Editing a nanobody against an Asgard GIY-YIG protein

The target is a GIY-YIG domain-containing protein from the Asgard group: MYFVYIIETEDGTYYTGMTNDLARRFQEHLSGNSKSAAYLKMHKPEYVVYMTECSTRADAMCLEQQLKKDYNLKMERIGPRRDIREVIDTELSYR

The starting nanobody, numbered sequentially along its chain, is: EVQLVESGGRLVRTGGSLRLSCAASGLTSSVGNTSWFRQAPGKEREVVADITRSGRFAWHADFVKGRFTISRDNAKNTVYLQMNSLKPEDTAVYYCARLVISRGIVTDHWGQGTQVTVSS

Structure prediction before any mutation:
């Protein structure tokens, strides 16, 4: 299971990423440590505004690339805000 | 090829309830969420709710929070939108949509829409 997501930062910018371990990756981003994405060390993550599941890594990589390079596609996918901490808690409750 | 068919839209009174269905047919490499959108006359289309392929995560727009609930039945390959406490402002054509990735191409698939009318 792979996740493709868009995070909205506190300063109103967007970061697109993917992971196979949602809770771990989001905890890394919140911590701001060396495992966090470089962009999110400088732009503090606040909300998840898009997230989807992909069955294969290839599909996740394809969607992530399209969202990164196609601004119109990205903006069409951005939806309601969810606090990133609530998303982590939801994922951990499934374990 | 994936086909999405919405059903369940009709005329109801303010305060009423409806359940919309989005049935998917066809074999597909399912990648994206299933979303409900709505479009009222003279307005831009807006997202109402979104659910992941597994059903583990769901999002609802603030203007429907607490009133509408998206859910799915994977055995029937069907996504639902339970709409409660309906208001005249909810009058719109409701569409379901899904992103599909096939051979490196990302494509939106849309249903034909179902009309919901809420009378005062």
């Amino acid at each position: 299971m792979y996740f493709v997501y868009i995070i909205e930062t506190e300063d109103g910018t967007y970061y697109t990423g993917m992971t196979n371990d949602l809770a771990r990756r989001f905890q890394e981003h919140l911590s701001g440590n060396s495992k966090s994405a470089a962009y999110l060390k400088m732009h503090k993550p606040e909300y998840v505004v898009y997230m989807t599941e992909c069955s294969t890594r290839a599909d996740a990589m394809c969607l992530e690339q399209q969202l990164k390079k196609d601004y119109n596609l990205k903006m069409e996918r951005i939806g309601p805000r969810r606090d990133i901490r609530e998303v982590i808690d939801t994922e951990l409750s499934y374990r | 090829e994936v086909q999405l068919v919405e059903s369940g839209g009709r005329l109801v009174r303010t305060g009423g309830s409806l359940r919309l269905s989005c049935a998917a047919s066809g074999l597909t490499s399912s990648v994206g969420n299933t979303s409900w959108f709505r479009q009222a006359p003279g307005k831009e289309r807006e997202v109402v709710a979104d659910i992941t392929r597994s059903g583990r995560f769901a999002w609802h727009a603030d203007f429907v929070k607490g009133r509408f609930t998206i859910s799915r039945d994977n055995a029937k390959n069907t996504v639902y939108l339970q709409m409660n406490s309906l208001k005249p402002e909810d009058t719109a054509v409701y569409y379901c949509a899904r992103l599909v990735i096939s051979r490196g191409i990302v494509t939106d698939h849309w249903g034909q829409g179902t009309q919901v009318t809420v009378s005062s």

All structures and outcomes described here are a model's predictions, unverified by measurement.

The first mutant, p.Ile101Thr in CDR3, leaves predicted affinity about the same. The smaller threonine still touches target Asp59 and Cys62 but no longer reaches Leu63 on the same helix. The starting design remains the parent sequence, which is replaced only when a mutant improves on it.

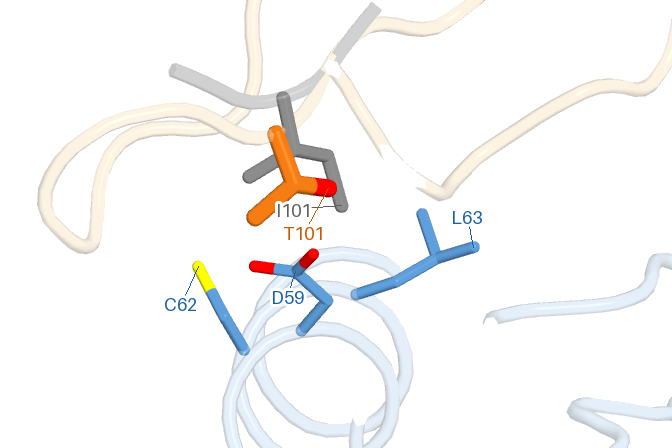
The edit p.Ile101Thr beside target Asp59, Cys62 and Leu63, with the old side chain gray, the new one orange and target residues blue. Dashes in these pictures mark polar contacts in a single prediction; the discussion ignores those that don't recur across predictions.

With p.Trp59Tyr in CDR2, computed binding holds steady. Tryptophan rests against target Met51 and Arg82, while tyrosine meets Pro80 and Arg82, so either aromatic ring seems to suit this spot.

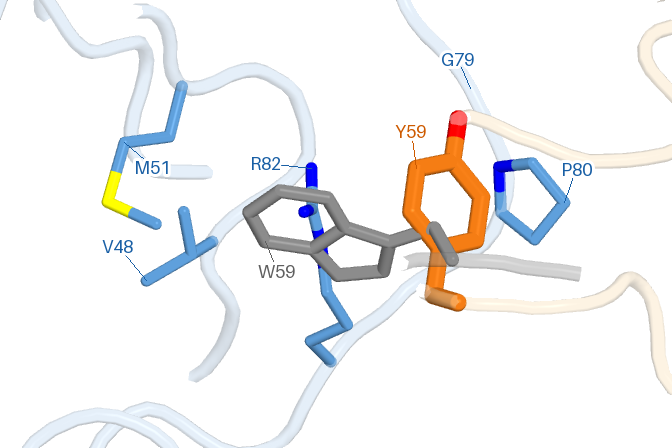
The edit p.Trp59Tyr near target Met51, Pro80 and Arg82.

Combining p.Ala58Ser in CDR2 with p.Arg103Gly and p.Ile105Thr in CDR3 gives a comparable predicted binder. None of the original residues touches the target consistently. The backbone of binder Ser58 now hydrogen bonds to target Arg82, and binder Thr105 grazes target Cys62, without evident benefit.

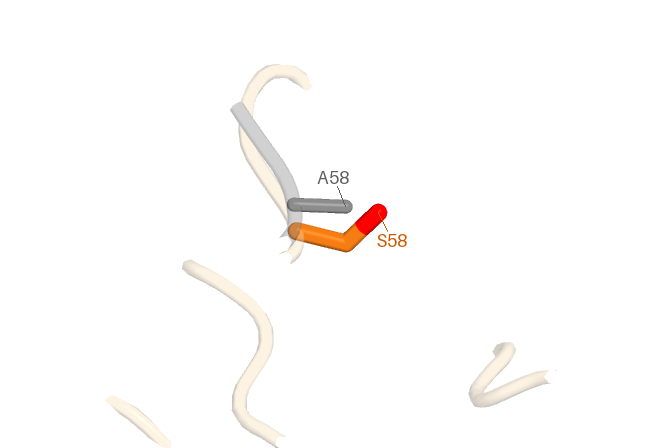
The edit p.Ala58Ser, with no target residue close enough to draw.

The CDR2 edit p.Phe57Ser is expected to reduce affinity. Phenylalanine lies against target Leu22, Met51, Thr90 and Glu91, whereas serine offers only a hydrogen bond to target Arg82. That bond probably cannot replace a large ring covering a partly nonpolar patch.

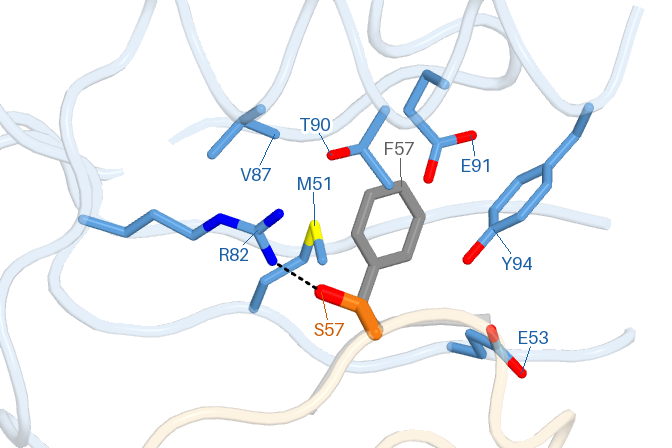
The edit p.Phe57Ser near target Met51, Arg82, Thr90 and Glu91.

Together, p.Ser29Asp, p.Ser30Thr and p.Val31Asn in CDR1 make little difference to computed binding. Only position 31 engages the target. Valine touches target Cys54 and Asp59, while asparagine stays against Cys54 and hydrogen bonds to Ser55 and Asp59. These bonds may merely repay the cost of taking polar groups out of water.

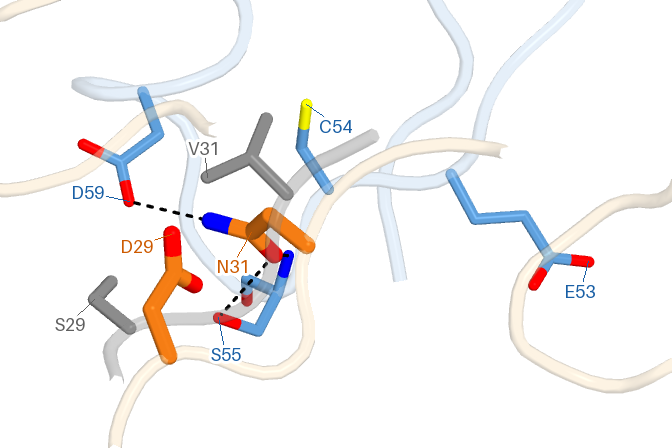
The edits p.Val31Asn and p.Ser29Asp, with target Cys54, Ser55 and Asp59.

After p.Arg53Ser in CDR2, the modelled interaction is about as strong as before. Arginine only brushes target Glu53 and Ser55, so there seems little to lose, and serine's new hydrogen bond to Glu53 brings no clear advantage.

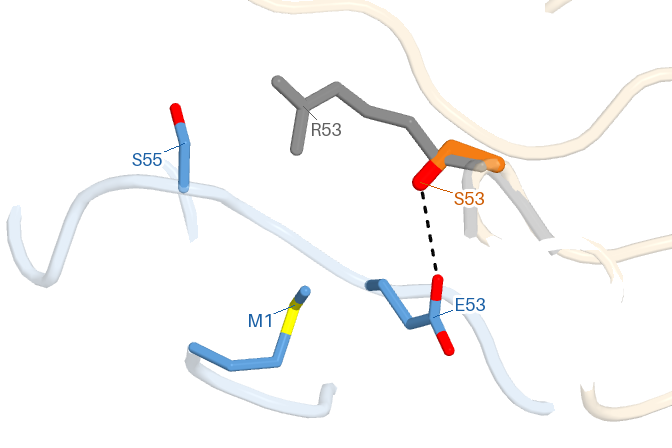
The edit p.Arg53Ser near target Met1, Glu53 and Ser55.

The CDR2 mutant p.Arg56Lys is predicted to match the parent sequence in affinity. Lysine preserves the positive charge, the salt bridge to target Glu91 and the contact with target Tyr94.

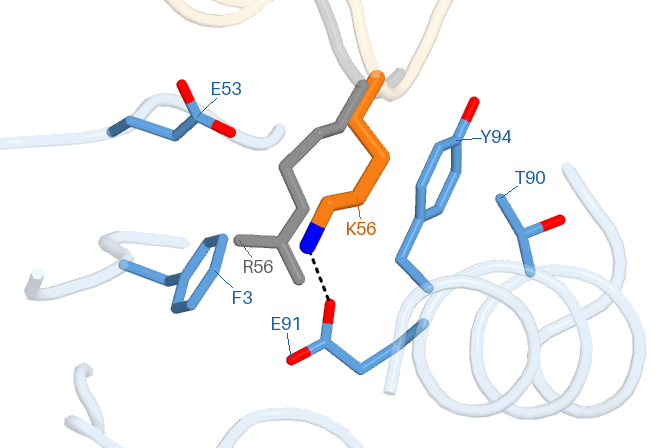
The edit p.Arg56Lys near target Glu91 and Tyr94.

With p.Val31Gly in CDR1, computed binding stays level. Glycine gives up valine's contacts with target Cys54 and Asp59 and just skims Glu53. New contacts elsewhere, including a hydrogen bond from binder Ser30 to target Asp59, may compensate.

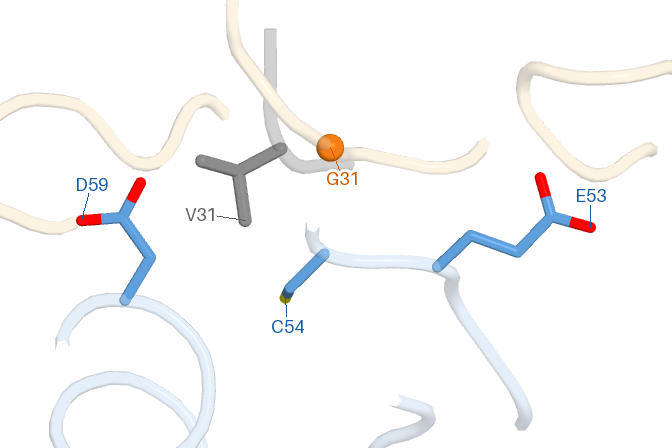
The edit p.Val31Gly near target Glu53, Cys54 and Asp59.

The mutant carrying p.Ser29Asp and p.Asn33Asp in CDR1 and p.Ala58Pro in CDR2 is a poorer predicted binder. Binder Asn33 hydrogen bonds to a target strand, at the Met51 backbone and at Thr52. Aspartate keeps the side-chain bond to Thr52, but its backbone bond to that residue and the link to Met51 are gone. Binder Asp29 makes no lasting contact, and Pro58 only grazes target Arg82. A charge against the strand or proline's rigidity could be responsible, but the edits are not separated.

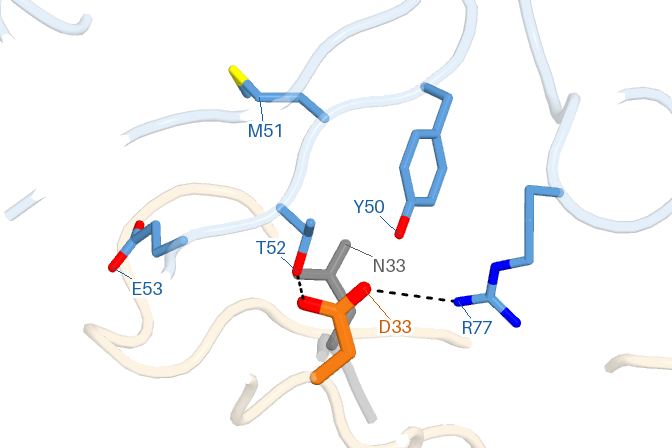
The edit p.Asn33Asp near target Tyr50, Met51 and Thr52.

On its own, p.Asn33Ile has little effect on expected affinity. Isoleucine loses asparagine's side-chain hydrogen bonds, keeps the backbone bond to target Thr52 and settles against target Tyr50 and Thr52. The link to target Met51 thus appears dispensable, at least when nonpolar contact takes its place.

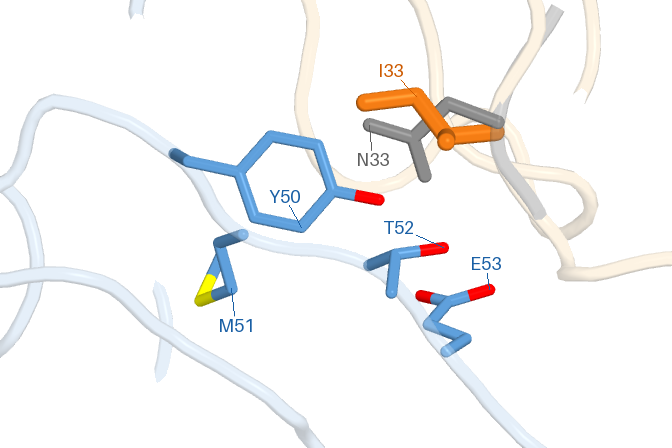
The edit p.Asn33Ile near target Tyr50, Met51 and Thr52.

The CDR2 edit p.Arg56Val leaves computed binding essentially unchanged. Valine still touches target Tyr94 but cannot form the salt bridge to Glu91, suggesting that this charge pair contributes little overall.

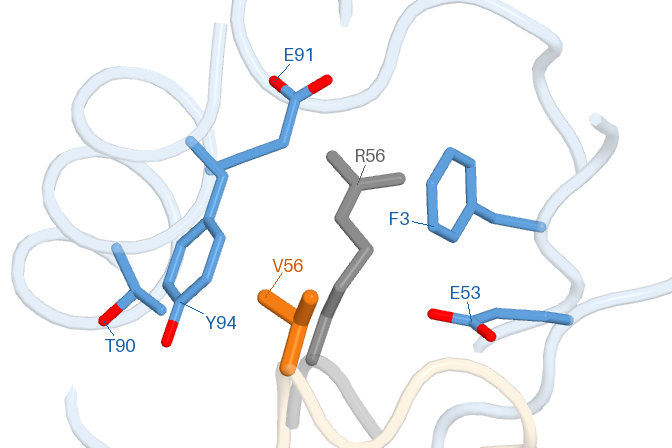
The edit p.Arg56Val near target Glu91 and Tyr94.

In CDR3, p.Leu99Tyr is predicted to diminish binding. Leucine leans on target Arg77. Tyrosine keeps that contact, adds a hydrogen bond to it and reaches target Leu73. These contacts do not explain the decline, though the ring may be too bulky here.

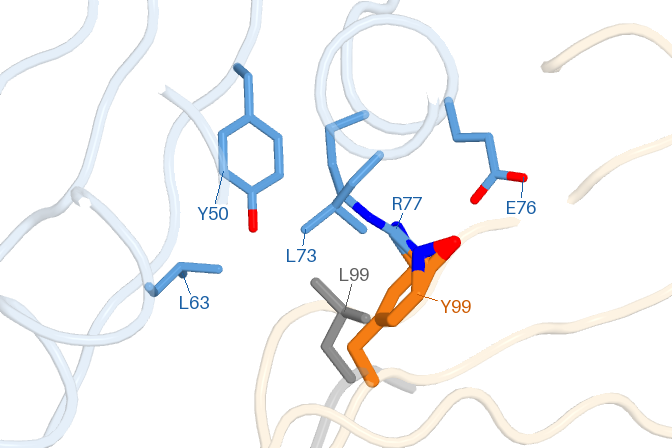
The edit p.Leu99Tyr near target Tyr50, Leu73 and Arg77.

Combining p.Arg56Tyr in CDR2 with p.Leu99Glu and p.Ile101Tyr in CDR3 is expected to enhance affinity. Where leucine simply touched target Arg77, glutamate forms a salt bridge with it and hydrogen bonds to target Tyr50 and Thr52. A carboxylate is a natural partner for this cluster of positive charge and hydroxyl groups. Binder Tyr56 stays against target Tyr94 without the Glu91 salt bridge, and binder Tyr101 retains only target Leu63 among isoleucine's partners. Elsewhere, binder Asp50 gains a salt bridge to target Arg82. The glutamate is a plausible contributor, but no edit can be credited alone. All three enter the parent sequence.

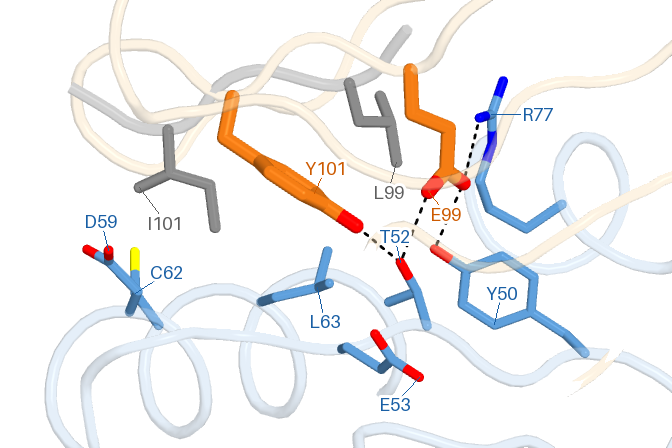
The edits p.Ile101Tyr and p.Leu99Glu, with target Tyr50, Thr52, Leu63 and Arg77.

With p.Glu99Tyr in CDR3, computed binding goes down sharply. The edit removes the carboxylate that linked target Tyr50, Thr52 and Arg77, and the mutant cannot be placed reliably on the target, so its contacts are unknown. Tyrosine has now fared worse than both leucine and glutamate, consistent with a poor fit for a large ring.

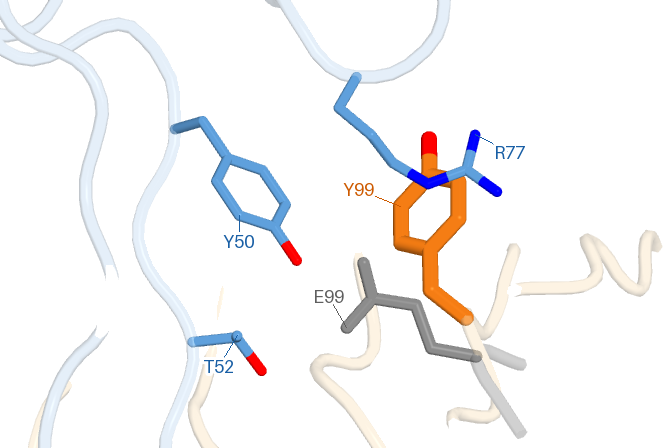
The edit p.Glu99Tyr, with target Tyr50, Thr52 and Arg77.

After p.Asn33Gln in CDR1, the modelled interaction gets stronger. The longer amide keeps the hydrogen bond to the target Met51 backbone but lets go of target Thr52, and the nanobody shifts position. Binder Ser30 gains backbone hydrogen bonds with target Ser55 and binder Val31 meets target Cys54, while contacts with target Gln66, Leu73 and Tyr94 are lost. The benefit may come from this reseating as a whole. Gln33 joins the parent sequence.

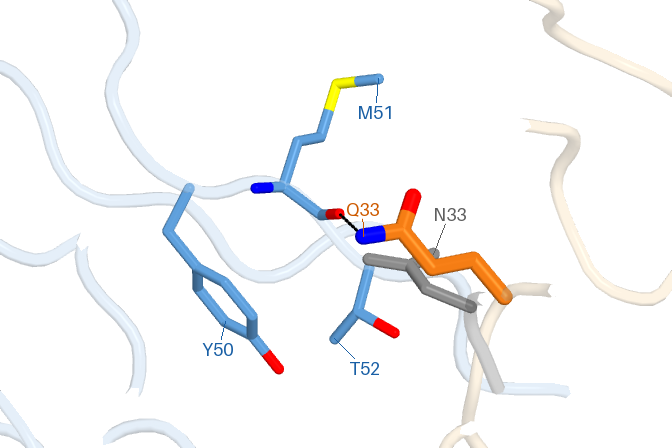
The edit p.Asn33Gln near target Tyr50, Met51 and Thr52.

Next door in CDR1, p.Gly32Leu is predicted to boost binding. Glycine's backbone hydrogen bonds to target Thr52 and Glu53 give way to a leucine side chain against target Cys54. Binder Arg53 also settles onto target Cys54 and Ser55, and binder Tyr56 regains target Tyr94, although binder Ser30 loses its hydrogen bonds. Covering the fairly nonpolar cysteine may outweigh those losses. Leu32 is carried forward.

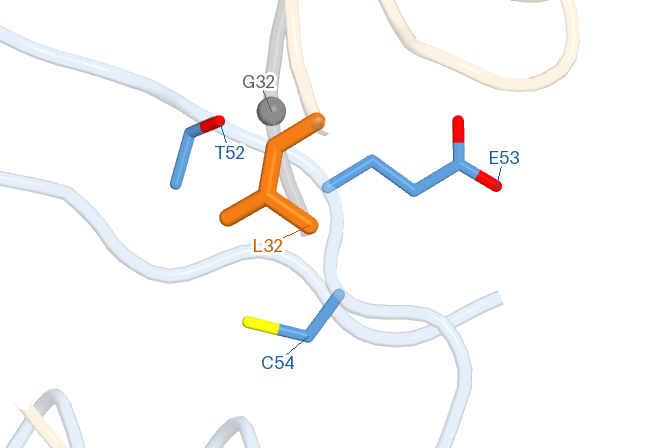
The edit p.Gly32Leu near target Thr52, Glu53 and Cys54.

The CDR3 mutant p.Ile105Val is about as good a predicted binder as the parent sequence. Both side chains merely brush target Leu73, so trimming a carbon probably matters little. The edit is not kept.

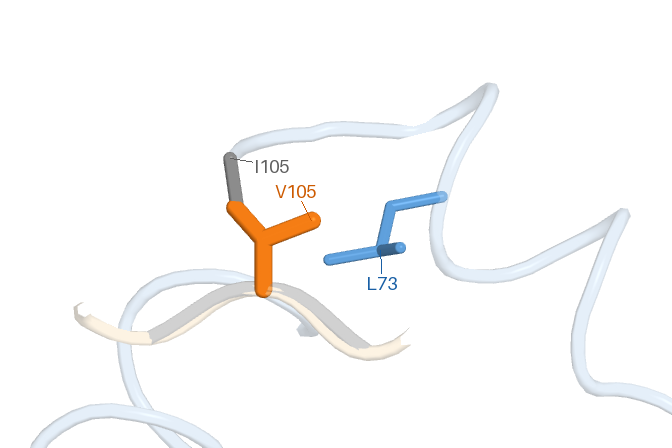
The edit p.Ile105Val near target Leu73.

Together, p.Arg53Lys and p.Tyr56Val in CDR2 and p.Gly104His in CDR3 are expected to reduce affinity greatly. Arginine lay along target Glu53, Cys54 and Ser55, whereas lysine offers only a backbone hydrogen bond to Glu53. Tyrosine touched target Met1, Phe3, Glu91 and Tyr94 and hydrogen bonded to Glu91, but valine reaches only Tyr94. Histidine engages target Cys62 and Gln66, which glycine only skimmed. Lost CDR2 contact is a plausible cause, but no edit is isolated, and valine at position 56 was tolerated in the starting design.

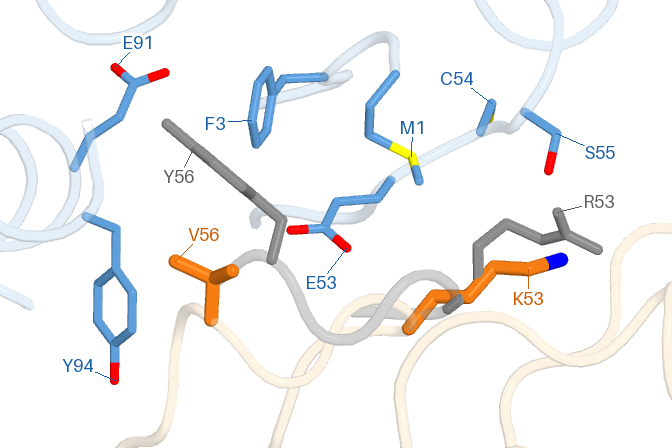
The edits p.Tyr56Val and p.Arg53Lys, with target Phe3, Glu53, Cys54, Glu91 and Tyr94.

With p.Leu32Tyr in CDR1, the modelled interaction gets much weaker. Tyrosine keeps the contact with target Cys54 and adds Glu53, but binder Arg53 leaves target Cys54, and binder Ala58 loses its backbone hydrogen bond to target Tyr94. The larger ring may disturb how CDR2 sits, in a space that accommodates leucine.

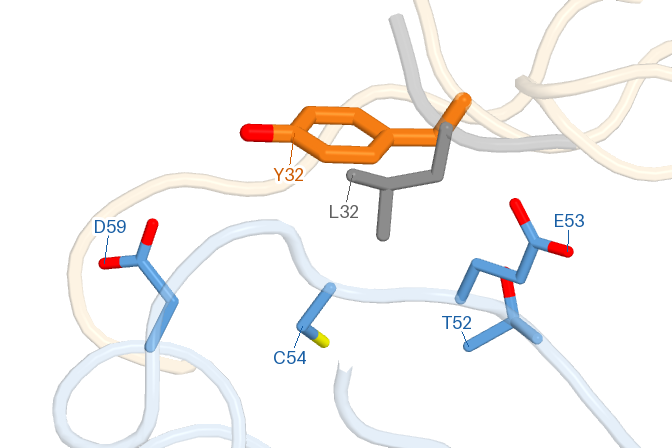
The edit p.Leu32Tyr near target Glu53 and Cys54.

The best design overall carries p.Gly32Leu, p.Asn33Gln, p.Arg56Tyr, p.Leu99Glu and p.Ile101Tyr. It is a far better predicted binder than the starting nanobody, with a confidently modelled interface. Its sequence is: EVQLVESGGRLVRTGGSLRLSCAASGLTSSVLQTSWFRQAPGKEREVVADITRSGYFAWHADFVKGRFTISRDNAKNTVYLQMNSLKPEDTAVYYCAREVYSRGIVTDHWGQGTQVTVSS

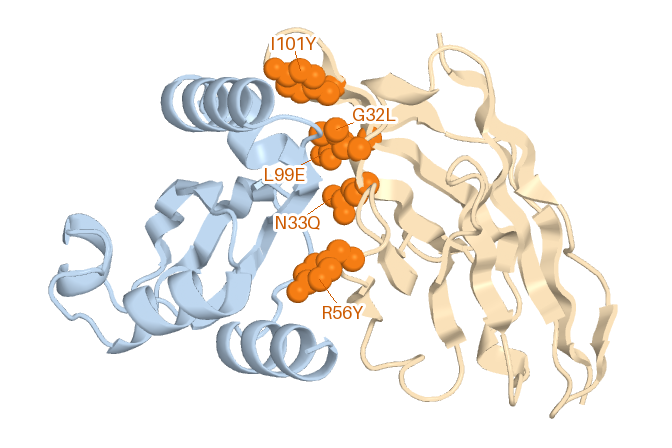
The final complex, with the target pale blue, the binder pale orange and side chains that differ from the start as orange spheres.

Against this target, the predictions favor close cover of the strand from Tyr50 to Cys54. On the binder, that means a medium-sized nonpolar leucine at 32, glutamine at 33, and the hydroxyls of Thr52 and Ser54 facing target Glu53. They also favor an acidic Glu99 among target Tyr50, Thr52 and Arg77, though its gain over leucine is seen only alongside binder Tyr56 and Tyr101. Aromatic rings at binder 56 and 57 cover the target helix around Glu91 and Tyr94, with the clearest evidence for Phe57. Binder Asp50, Lys65 and Asp108 supply opposite charges to target Arg82, Glu86 and Arg77, respectively, although these were never varied.

The predictions argue against tyrosine at binder 32 or 99, against shrinking Phe57 to serine, and against counting on extra hydrogen bonds alone, which at binder positions 31, 53 and 58 leave computed binding about where it was.